# Side-chain changes in a minibinder against adenine phosphoribosyltransferase

The target was adenine phosphoribosyltransferase.

Target sequence: MDVFAVPADRHEGWYLSLMAPNTKGPMFAWLDPSRLYSNSQALADCVSDLLSPFHSDTIDLVAGIDAMGFILGASVATSLGKGFLAIRKAGHLCVSTQNQSYSDYTGREKTMEIRQDVLKPGMRVLLVDQWIETGGTMKAAIQLVERLGASVVARQERWSRMPTMQLGRKTPSRFPLAAWKR

Starting binder, the first template: SKKEEILELVKKLAEEGNEEGFFKAVEKYKDDIDEEMTDIIIRLGLRYRGRNMDPIEIVRRVKPIVNQ

Modelled complex:
Amino acid sequence: MDVFAVPADRHEGWYLSLMAPNTKGPMFAWLDPSRLYSNSQALADCVSDLLSPFHSDTIDLVAGIDAMGFILGASVATSLGKGFLAIRKAGHLCVSTQNQSYSDYTGREKTMEIRQDVLKPGMRVLLVDQWIETGGTMKAAIQLVERLGASVVARQERWSRMPTMQLGRKTPSRFPLAAWKR
Amino acid sequence: SKKEEILELVKKLAEEGNEEGFFKAVEKYKDDIDEEMTDIIIRLGLRYRGRNMDPIEIVRRVKPIVNQ
């Protein structure tokens, strides 16, 4: 019984068996996706599942949130035939940026930044993050995109828009994986 | 072996969407389930659950049941 092998029947969400549960304690995320991302079929199937509700002609650019949204976001962008833009923790981009502060789930103030001159007014952006929104991160990313005149036409948090992958039930888009983070 | 029989049982229960039966089997055989098997059982549950078992409950409950 090889739980890491690609099964002959690649049903919806099969690749979730590749996630590793937390072994270090409550200061770390509950799951590690390394085996999913390093398996080409699993990554492709995950991206295909995430894209299934979207048409590529409704999206101009894909943006991913630092750091875990970069892997899925870049993969999604490539699959759609679109470009990718990183939204970073402040202090990392070597060019002119727009910044947005937010409070994280612990109450600490954080700041994120985006390159100033890539988004144009009227662009339709798909935002990608690995985790379900926990209150501040996705909101701040939306504010940055909209302040530059673009619109967020969809946001994809890997677990929150796939009830059968996350919870086996229909839940609001804000259903928290936050209980898994700590 | 007994370990293989337990793993096939929990896989079958996940495929059937029998969430109550899945956790009852883990509890019933907890003394035969070591740490490696605990990991495999979680992964089998996540792979075979389909739409009928809550993936969060699988991740949350298996290890505590084994360790009680």
């Amino acid at each position: 019984m090889d739980v890491f092998a690609v099964p002959a029947d690649r049903h919806e969400g099969w690749y979730l068996s590749l996630m590793a549960p937390n072994t270090k304690g409550p200061m770390f995320a509950w799951l590690d996706p390394s085996r999913l991302y390093s398996n080409s079929q699993a990554l492709a199937d995950c991206v295909s599942d995430l894209l299934s509700p979207f048409h590529s002609d409704t999206i101009d650019l894909v943006a991913g949130i630092d750091a875990m949204g970069f892997i899925l976001g870049a993969s999604v962008a490539t699959s759609l035939g679109k470009g990718f833009l990183a939204i970073r923790k402040a202090g990392h981009l070597c060019v002119s940026t727009q910044n947005q502060s937010y409070s994280d789930y612990t109450g600490r103030e954080k700041t994120m930044e985006i390159r100033q001159d890539v988004l144009k007014p009227g662009m339709r952006v798909l935002l990608v993050d690995q985790w379900i929104e926990t209150g501040g991160t996705m909101k701040a990313a939306i504010q940055l995109v909209e302040r530059l005149g673009a619109s967020v036409v969809a946001r994809q948090e890997r677990w929150s828009r796939m009830p059968t992958m996350q919870l086996g039930r229909k839940t609001p888009s804000r259903f928290p994986l936050a209980a898994w983070k700590r | 072996s007994k370990k293989e029989e337990i793993l096939e049982l929990v896989k079958k229960l996940a495929e059937e969407g029998n969430e109550e039966g899945f956790f009852k089997a883990v509890e019933k055989y907890k003394d035969d389930i070591d740490e490696e098997m605990t990991d495999i059982i979680i992964r089998l549950g996540l792979r075979y659950r389909g739409r009928n078992m809550d993936p969060i409950e699988i991740v949350r409950r298996v290890k505590p049941i084994v360790n009680q």

All structures and binding effects described here were computed, and only experiments could confirm them.

1. For the R47→Y variant, binding to the target was predicted to deteriorate sharply. In the template, R47 on helix 3 hydrogen-bonded to the backbone of target V3 and A5 and to target S17, and lay against target P7. Its own backbone bonded to target H11. The variant could not be placed reliably, perhaps because tyrosine cannot reproduce arginine's spread of hydrogen bonds. The template was kept.

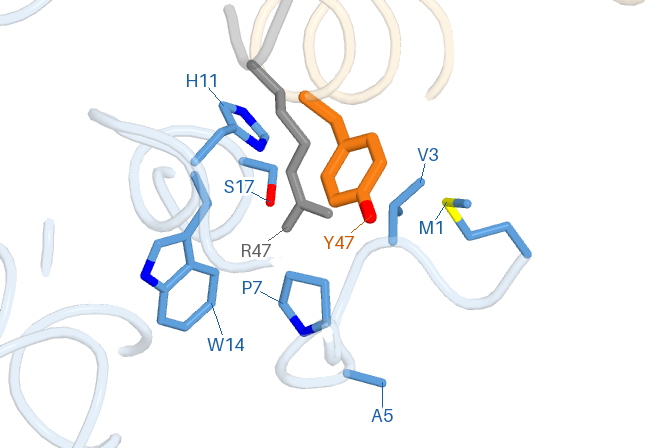
R47→Y near target V3, A5 and S17, with the old side chain gray, the new one orange and target residues blue. Dashes in these pictures mark polar contacts in a single prediction; the text goes by what most predictions agree on, which may be fewer bonds.

2. R43→H with I56→V rendered the binder less potent at binding the target in the prediction. Binder R43, on helix 3, had packed against target V3, F4 and S17 and hydrogen-bonded to the backbone of S17 and M19. Binder I56, on helix 4, had only grazed target F175 and L177. No dependable structure emerged. Losing the arginine seemed the likelier cause, although the changes were not separated, and neither was kept.

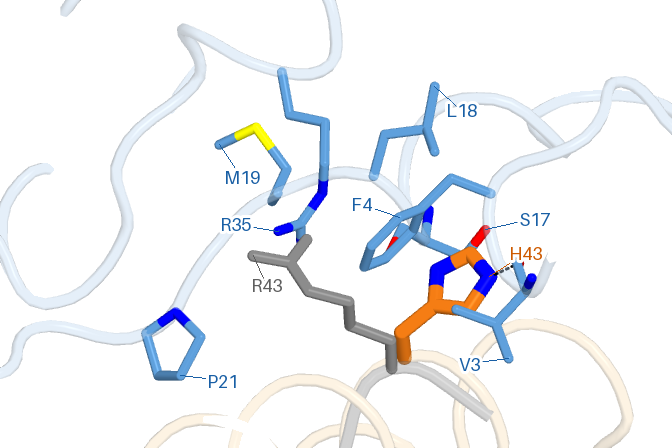
R43→H beside target V3, F4, S17 and M19.

3. Predicted affinity for the target following Y48→S and G50→N, with the template as reference, decreased. On binder helix 3, Y48 had brushed target H11 and G50 had made no lasting contact. These sparse contacts did not explain the loss, and the variant's position on the target was uncertain. Both changes were dropped.

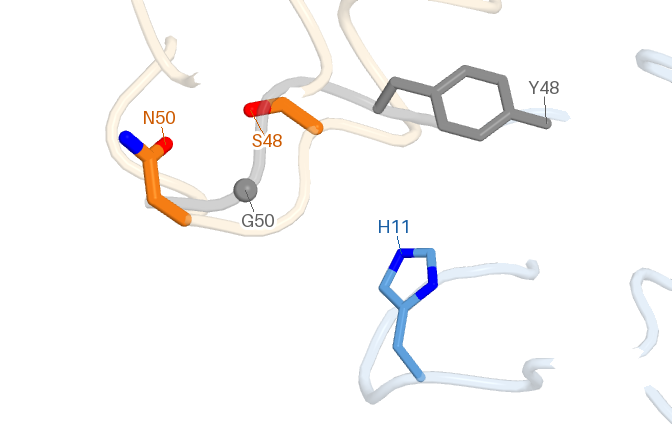
Y48→S and G50→N with target H11.

4. For the variant with R43→M and R47→T, modelled binding deteriorated greatly, and the template stood. Both binder arginines had donated hydrogen bonds to the target backbone. Methionine has no side-chain donor and threonine has little reach, which may be why no convincing complex was found.

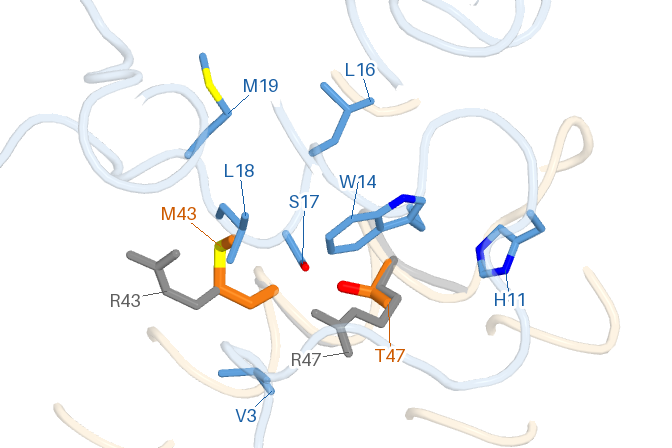
R43→M and R47→T, laid onto the template's pose, near target V3, H11, S17 and M19.

5. R43→Y was predicted to render the binder far less potent at binding the target. This single change, which was discarded, showed that replacing binder R43 was enough to lose a well-defined binding position. A rigid ring with one hydroxyl presumably could not engage the backbone of both target S17 and M19 as arginine had.

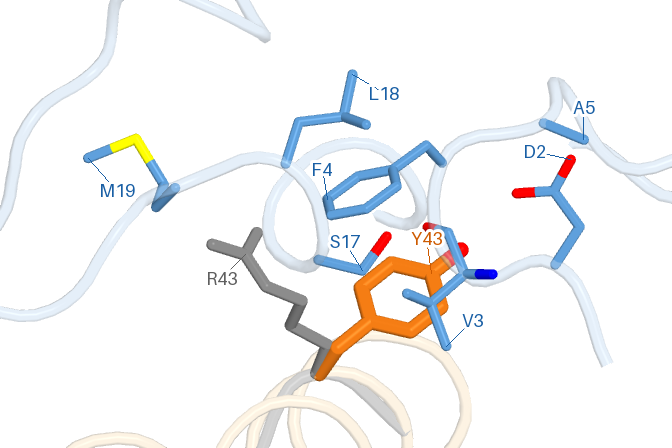
R43→Y, laid onto the template's pose, near target V3, F4, S17 and M19.

6. Computed affinity following R47→H and I56→N decreased steeply relative to the template, which was retained. The variant had no trustworthy placement. Histidine was probably too short to make binder R47's bonds to target V3, A5 and S17, consistent with variant 1. An added cost from making binder position 56 polar could not be excluded.

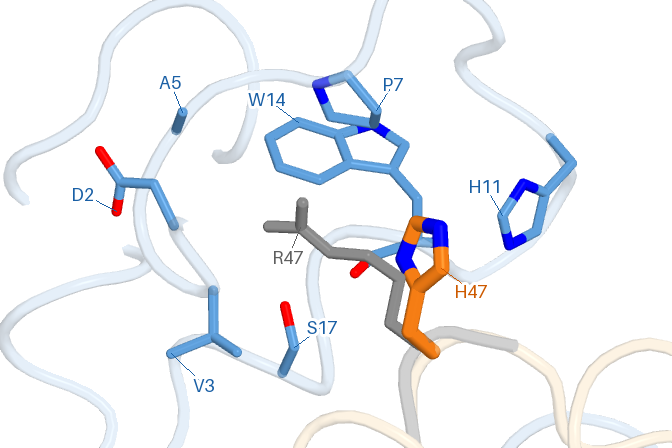
R47→H, laid onto the template's pose, near target V3, A5, P7 and S17.

7. For the variant with R51→W and P55→V, binding was predicted to improve. Binder R51, on helix 3, had formed a salt bridge with target E12. Tryptophan instead packed against target E12, G13, Y15, L16, D49 and R158 and hydrogen-bonded to Y15. On binder helix 4, V55 met target L31, whereas proline had made no steady contact. The binder shifted, losing the packing of its I42 against target P21 and its V59 against target L31. The newly buried surface plausibly outweighed these losses, though neither change could be credited alone. This variant became the template.

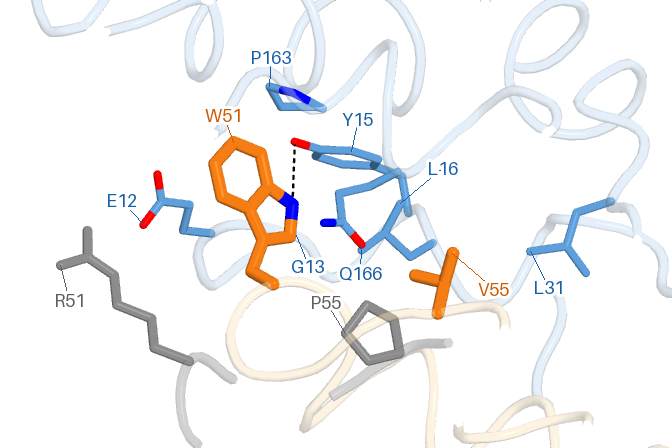
R51→W and P55→V, with the old binder laid onto the new pose, near target E12, Y15, L16 and L31.

8. V59→F rendered the binder less potent in modelled binding and was not adopted. On binder helix 4, valine had only skimmed target L31, while phenylalanine packed against both P21 and L31. The binder moved, however: its L46 gained contact with target S17, and its R47 lost the hydrogen bond to that residue. The larger ring may have gained packing at the expense of a more valuable polar contact.

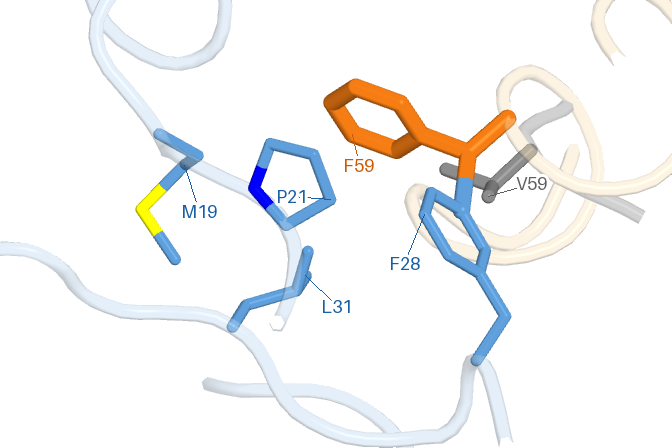
V59→F near target M19, P21, F28 and L31.

9. Expected affinity following G50→W and W51→L, compared with the template, decreased. Binder G50 had lightly touched target L16, while binder W51 had covered the patch around target E12 and Y15. The variant could not be positioned with confidence. Leucine may have covered too little of that patch, or a bulky residue may not have fitted at position 50. The template stayed.

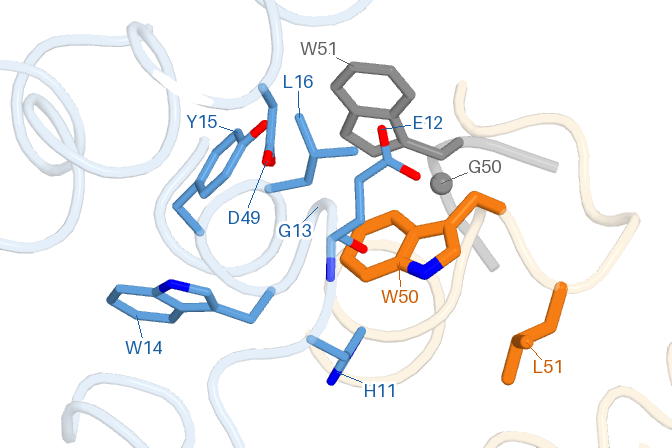
G50→W and W51→L, laid onto the template's pose, near target E12, G13, Y15 and L16.

10. For the variant with K63→Q and P64→F, computed binding improved. On binder helix 4, K63 had made glancing contact with target P21 and N22, and P64 had made no steady contact. Neither new residue engaged the target consistently, so the contacts did not explain the gain. Removing a proline may have steadied the helix, but that change was not isolated. Both entered the template.

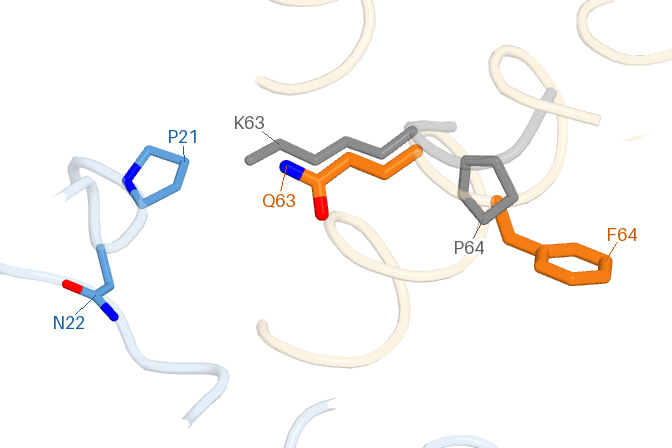
K63→Q and P64→F with target P21 and N22.

11. E35→K was predicted to render the binder neither appreciably more nor less potent at binding the target. At this helix 3 position, neither glutamate nor lysine held a target contact, which probably explained why reversing the charge mattered so little. The template kept E35.

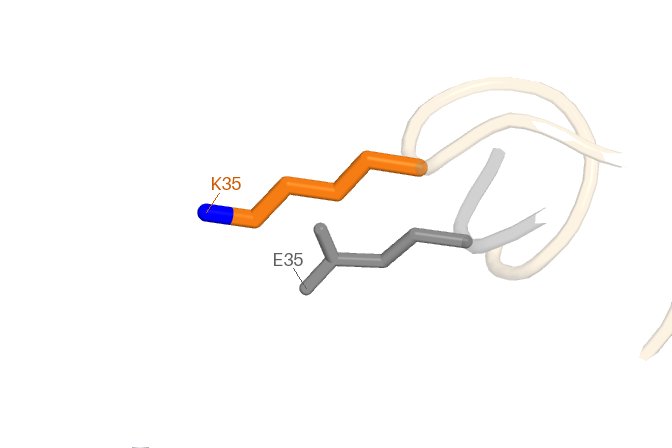
E35→K, with no target residue close enough to be drawn.

12. Predicted affinity following E8→L, with the template as reference, increased. This helix 1 position only brushed target M1 both before and after, while elsewhere binder R47 gained packing against target S17. Leucine may have suited the nonpolar methionine better than a carboxylate did, but so faint a contact gave no firm explanation. The change was carried forward.

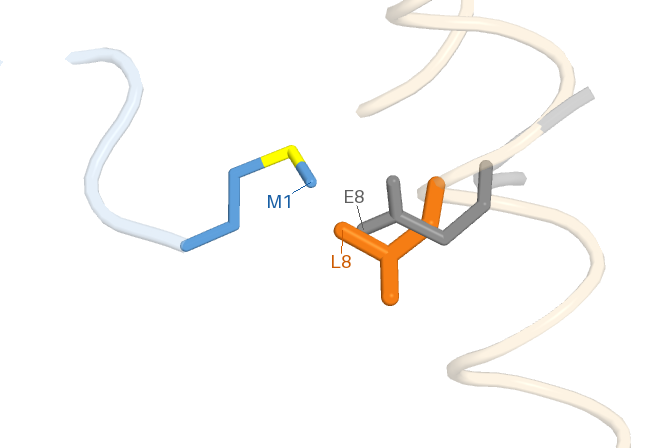
E8→L beside target M1.

13. For the K11→W variant, binding was expected to deteriorate. Both side chains packed against target M1 from binder helix 1. With tryptophan present, binder L7 gained contact with that methionine and binder L44 lost it. The bulky ring may have rearranged the packing at the target's N-terminus unfavorably. The template kept K11.

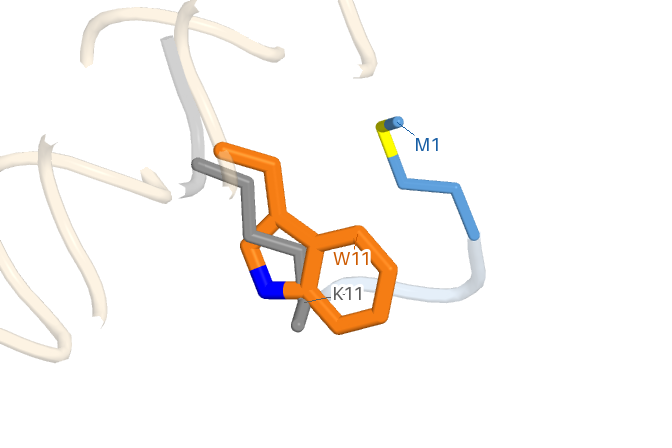
K11→W beside target M1.

14. R43→N with R60→S rendered the binder far less potent in computed binding, and both were rejected. Binder R60, on helix 4, had rested against target A29, and binder R43 had bonded to the backbone of target S17 and M19. No reliable complex was obtained. Asparagine, although polar, probably lacked the reach for those bonds, and shortening residue 60 may have added to the loss.

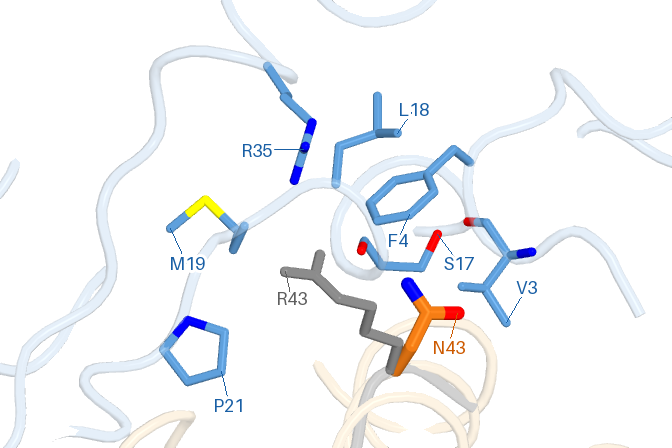
R43→N, laid onto the template's pose, near target V3, F4, S17 and M19.

15. Modelled affinity following L8→V and L44→Y decreased relative to the template. Valine lost binder L8's faint contact with target M1. Tyrosine on helix 3 packed against target M1 and V3 as leucine had, but binder R47 no longer packed against target S17. That contact had appeared with L8 in variant 12, hinting at a role for position 8, although either change could have been responsible. Neither was kept.

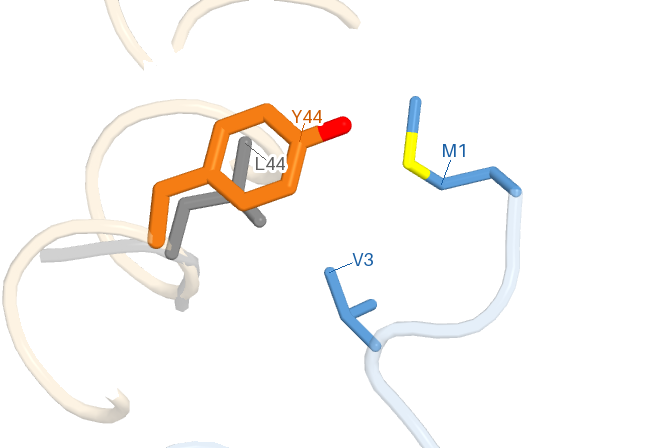
L44→Y beside target M1 and V3.

16. For the variant with R43→F and R47→E, predicted binding deteriorated severely, leaving the template in place. The binder had no clear placement on the target. Neither phenylalanine nor charged glutamate can donate side-chain hydrogen bonds, so the arginines' links to the backbone of target V3, A5, S17 and M19 were presumably lost.

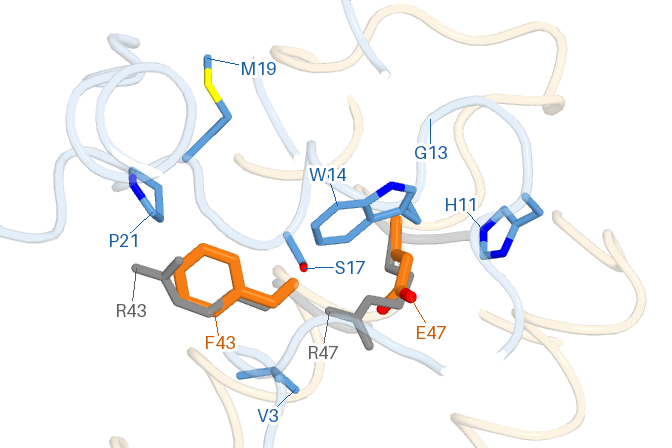
R43→F and R47→E, laid onto the template's pose, near target V3, W14, S17 and M19.

17. L8→Y with L46→F was predicted to render the binder much less potent at binding the target. Binder residue 8 still only grazed target M1. On helix 3, binder L46 had packed against target L16, and phenylalanine also reached S17, M19 and L31. The binder shifted, and its R43 and W51 gained hydrogen bonds to the backbone of target L18 and E12, respectively. However, W51 lost its earlier bond to target E12 and its packing against target D49. As in variant 8, added bulk may have displaced a better fit, though the two changes were not tested apart. Both were discarded.

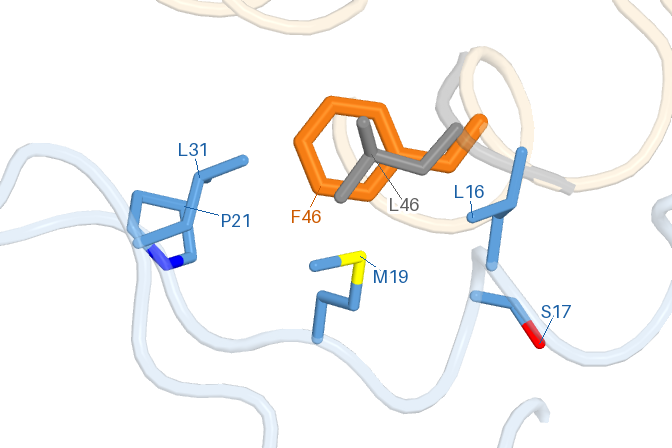
L46→F near target L16, S17, M19 and L31.

The best design overall was variant 12, which carried E8→L, R51→W, P55→V, K63→Q and P64→F. It was predicted to bind far better than the starting binder, with a confidently modelled interface.

Final sequence: SKKEEILLLVKKLAEEGNEEGFFKAVEKYKDDIDEEMTDIIIRLGLRYRGWNMDVIEIVRRVQFIVNQ

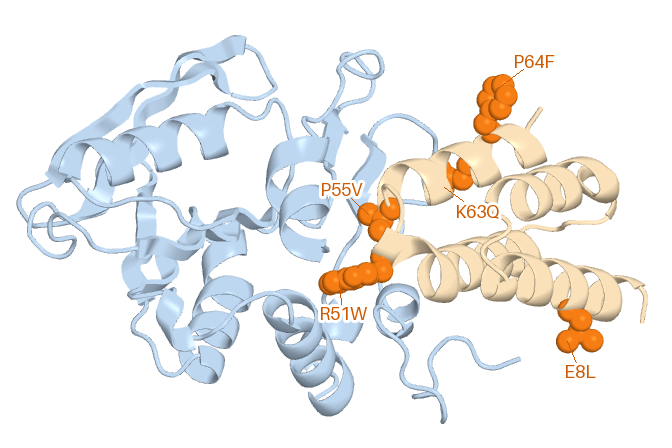
The final complex, with the target pale blue, the binder pale orange and side chains that differ from the start as orange spheres.

Against this target, the predictions favored arginine at binder positions 43 and 47, where long hydrogen-bond donors on helix 3 reached the backbone of target V3, A5, S17 and M19. Every variant that replaced either fared worse, even though R43 lay near the like-charged target R35. They also favored a large aromatic residue at binder position 51, against target E12, G13, Y15, D49 and L50, together with a compact nonpolar one at 55, against target L31. The evidence there came from tryptophan and valine introduced as a pair.

Around this center, the favored design used mostly aliphatic packing: binder K11 and L44 against target M1, binder L46 against target L16, binder V59 against target P21, and binder I56 and R60 around target A29. Binder L8 and the Q63/F64 pair helped despite little or no direct contact. The predictions argued against new aromatic bulk at binder positions 11 and 59 and, less certainly because those changes came in pairs, at 44, 46 and 50. Extra contacts did not pay when those of R47 or W51 were disturbed.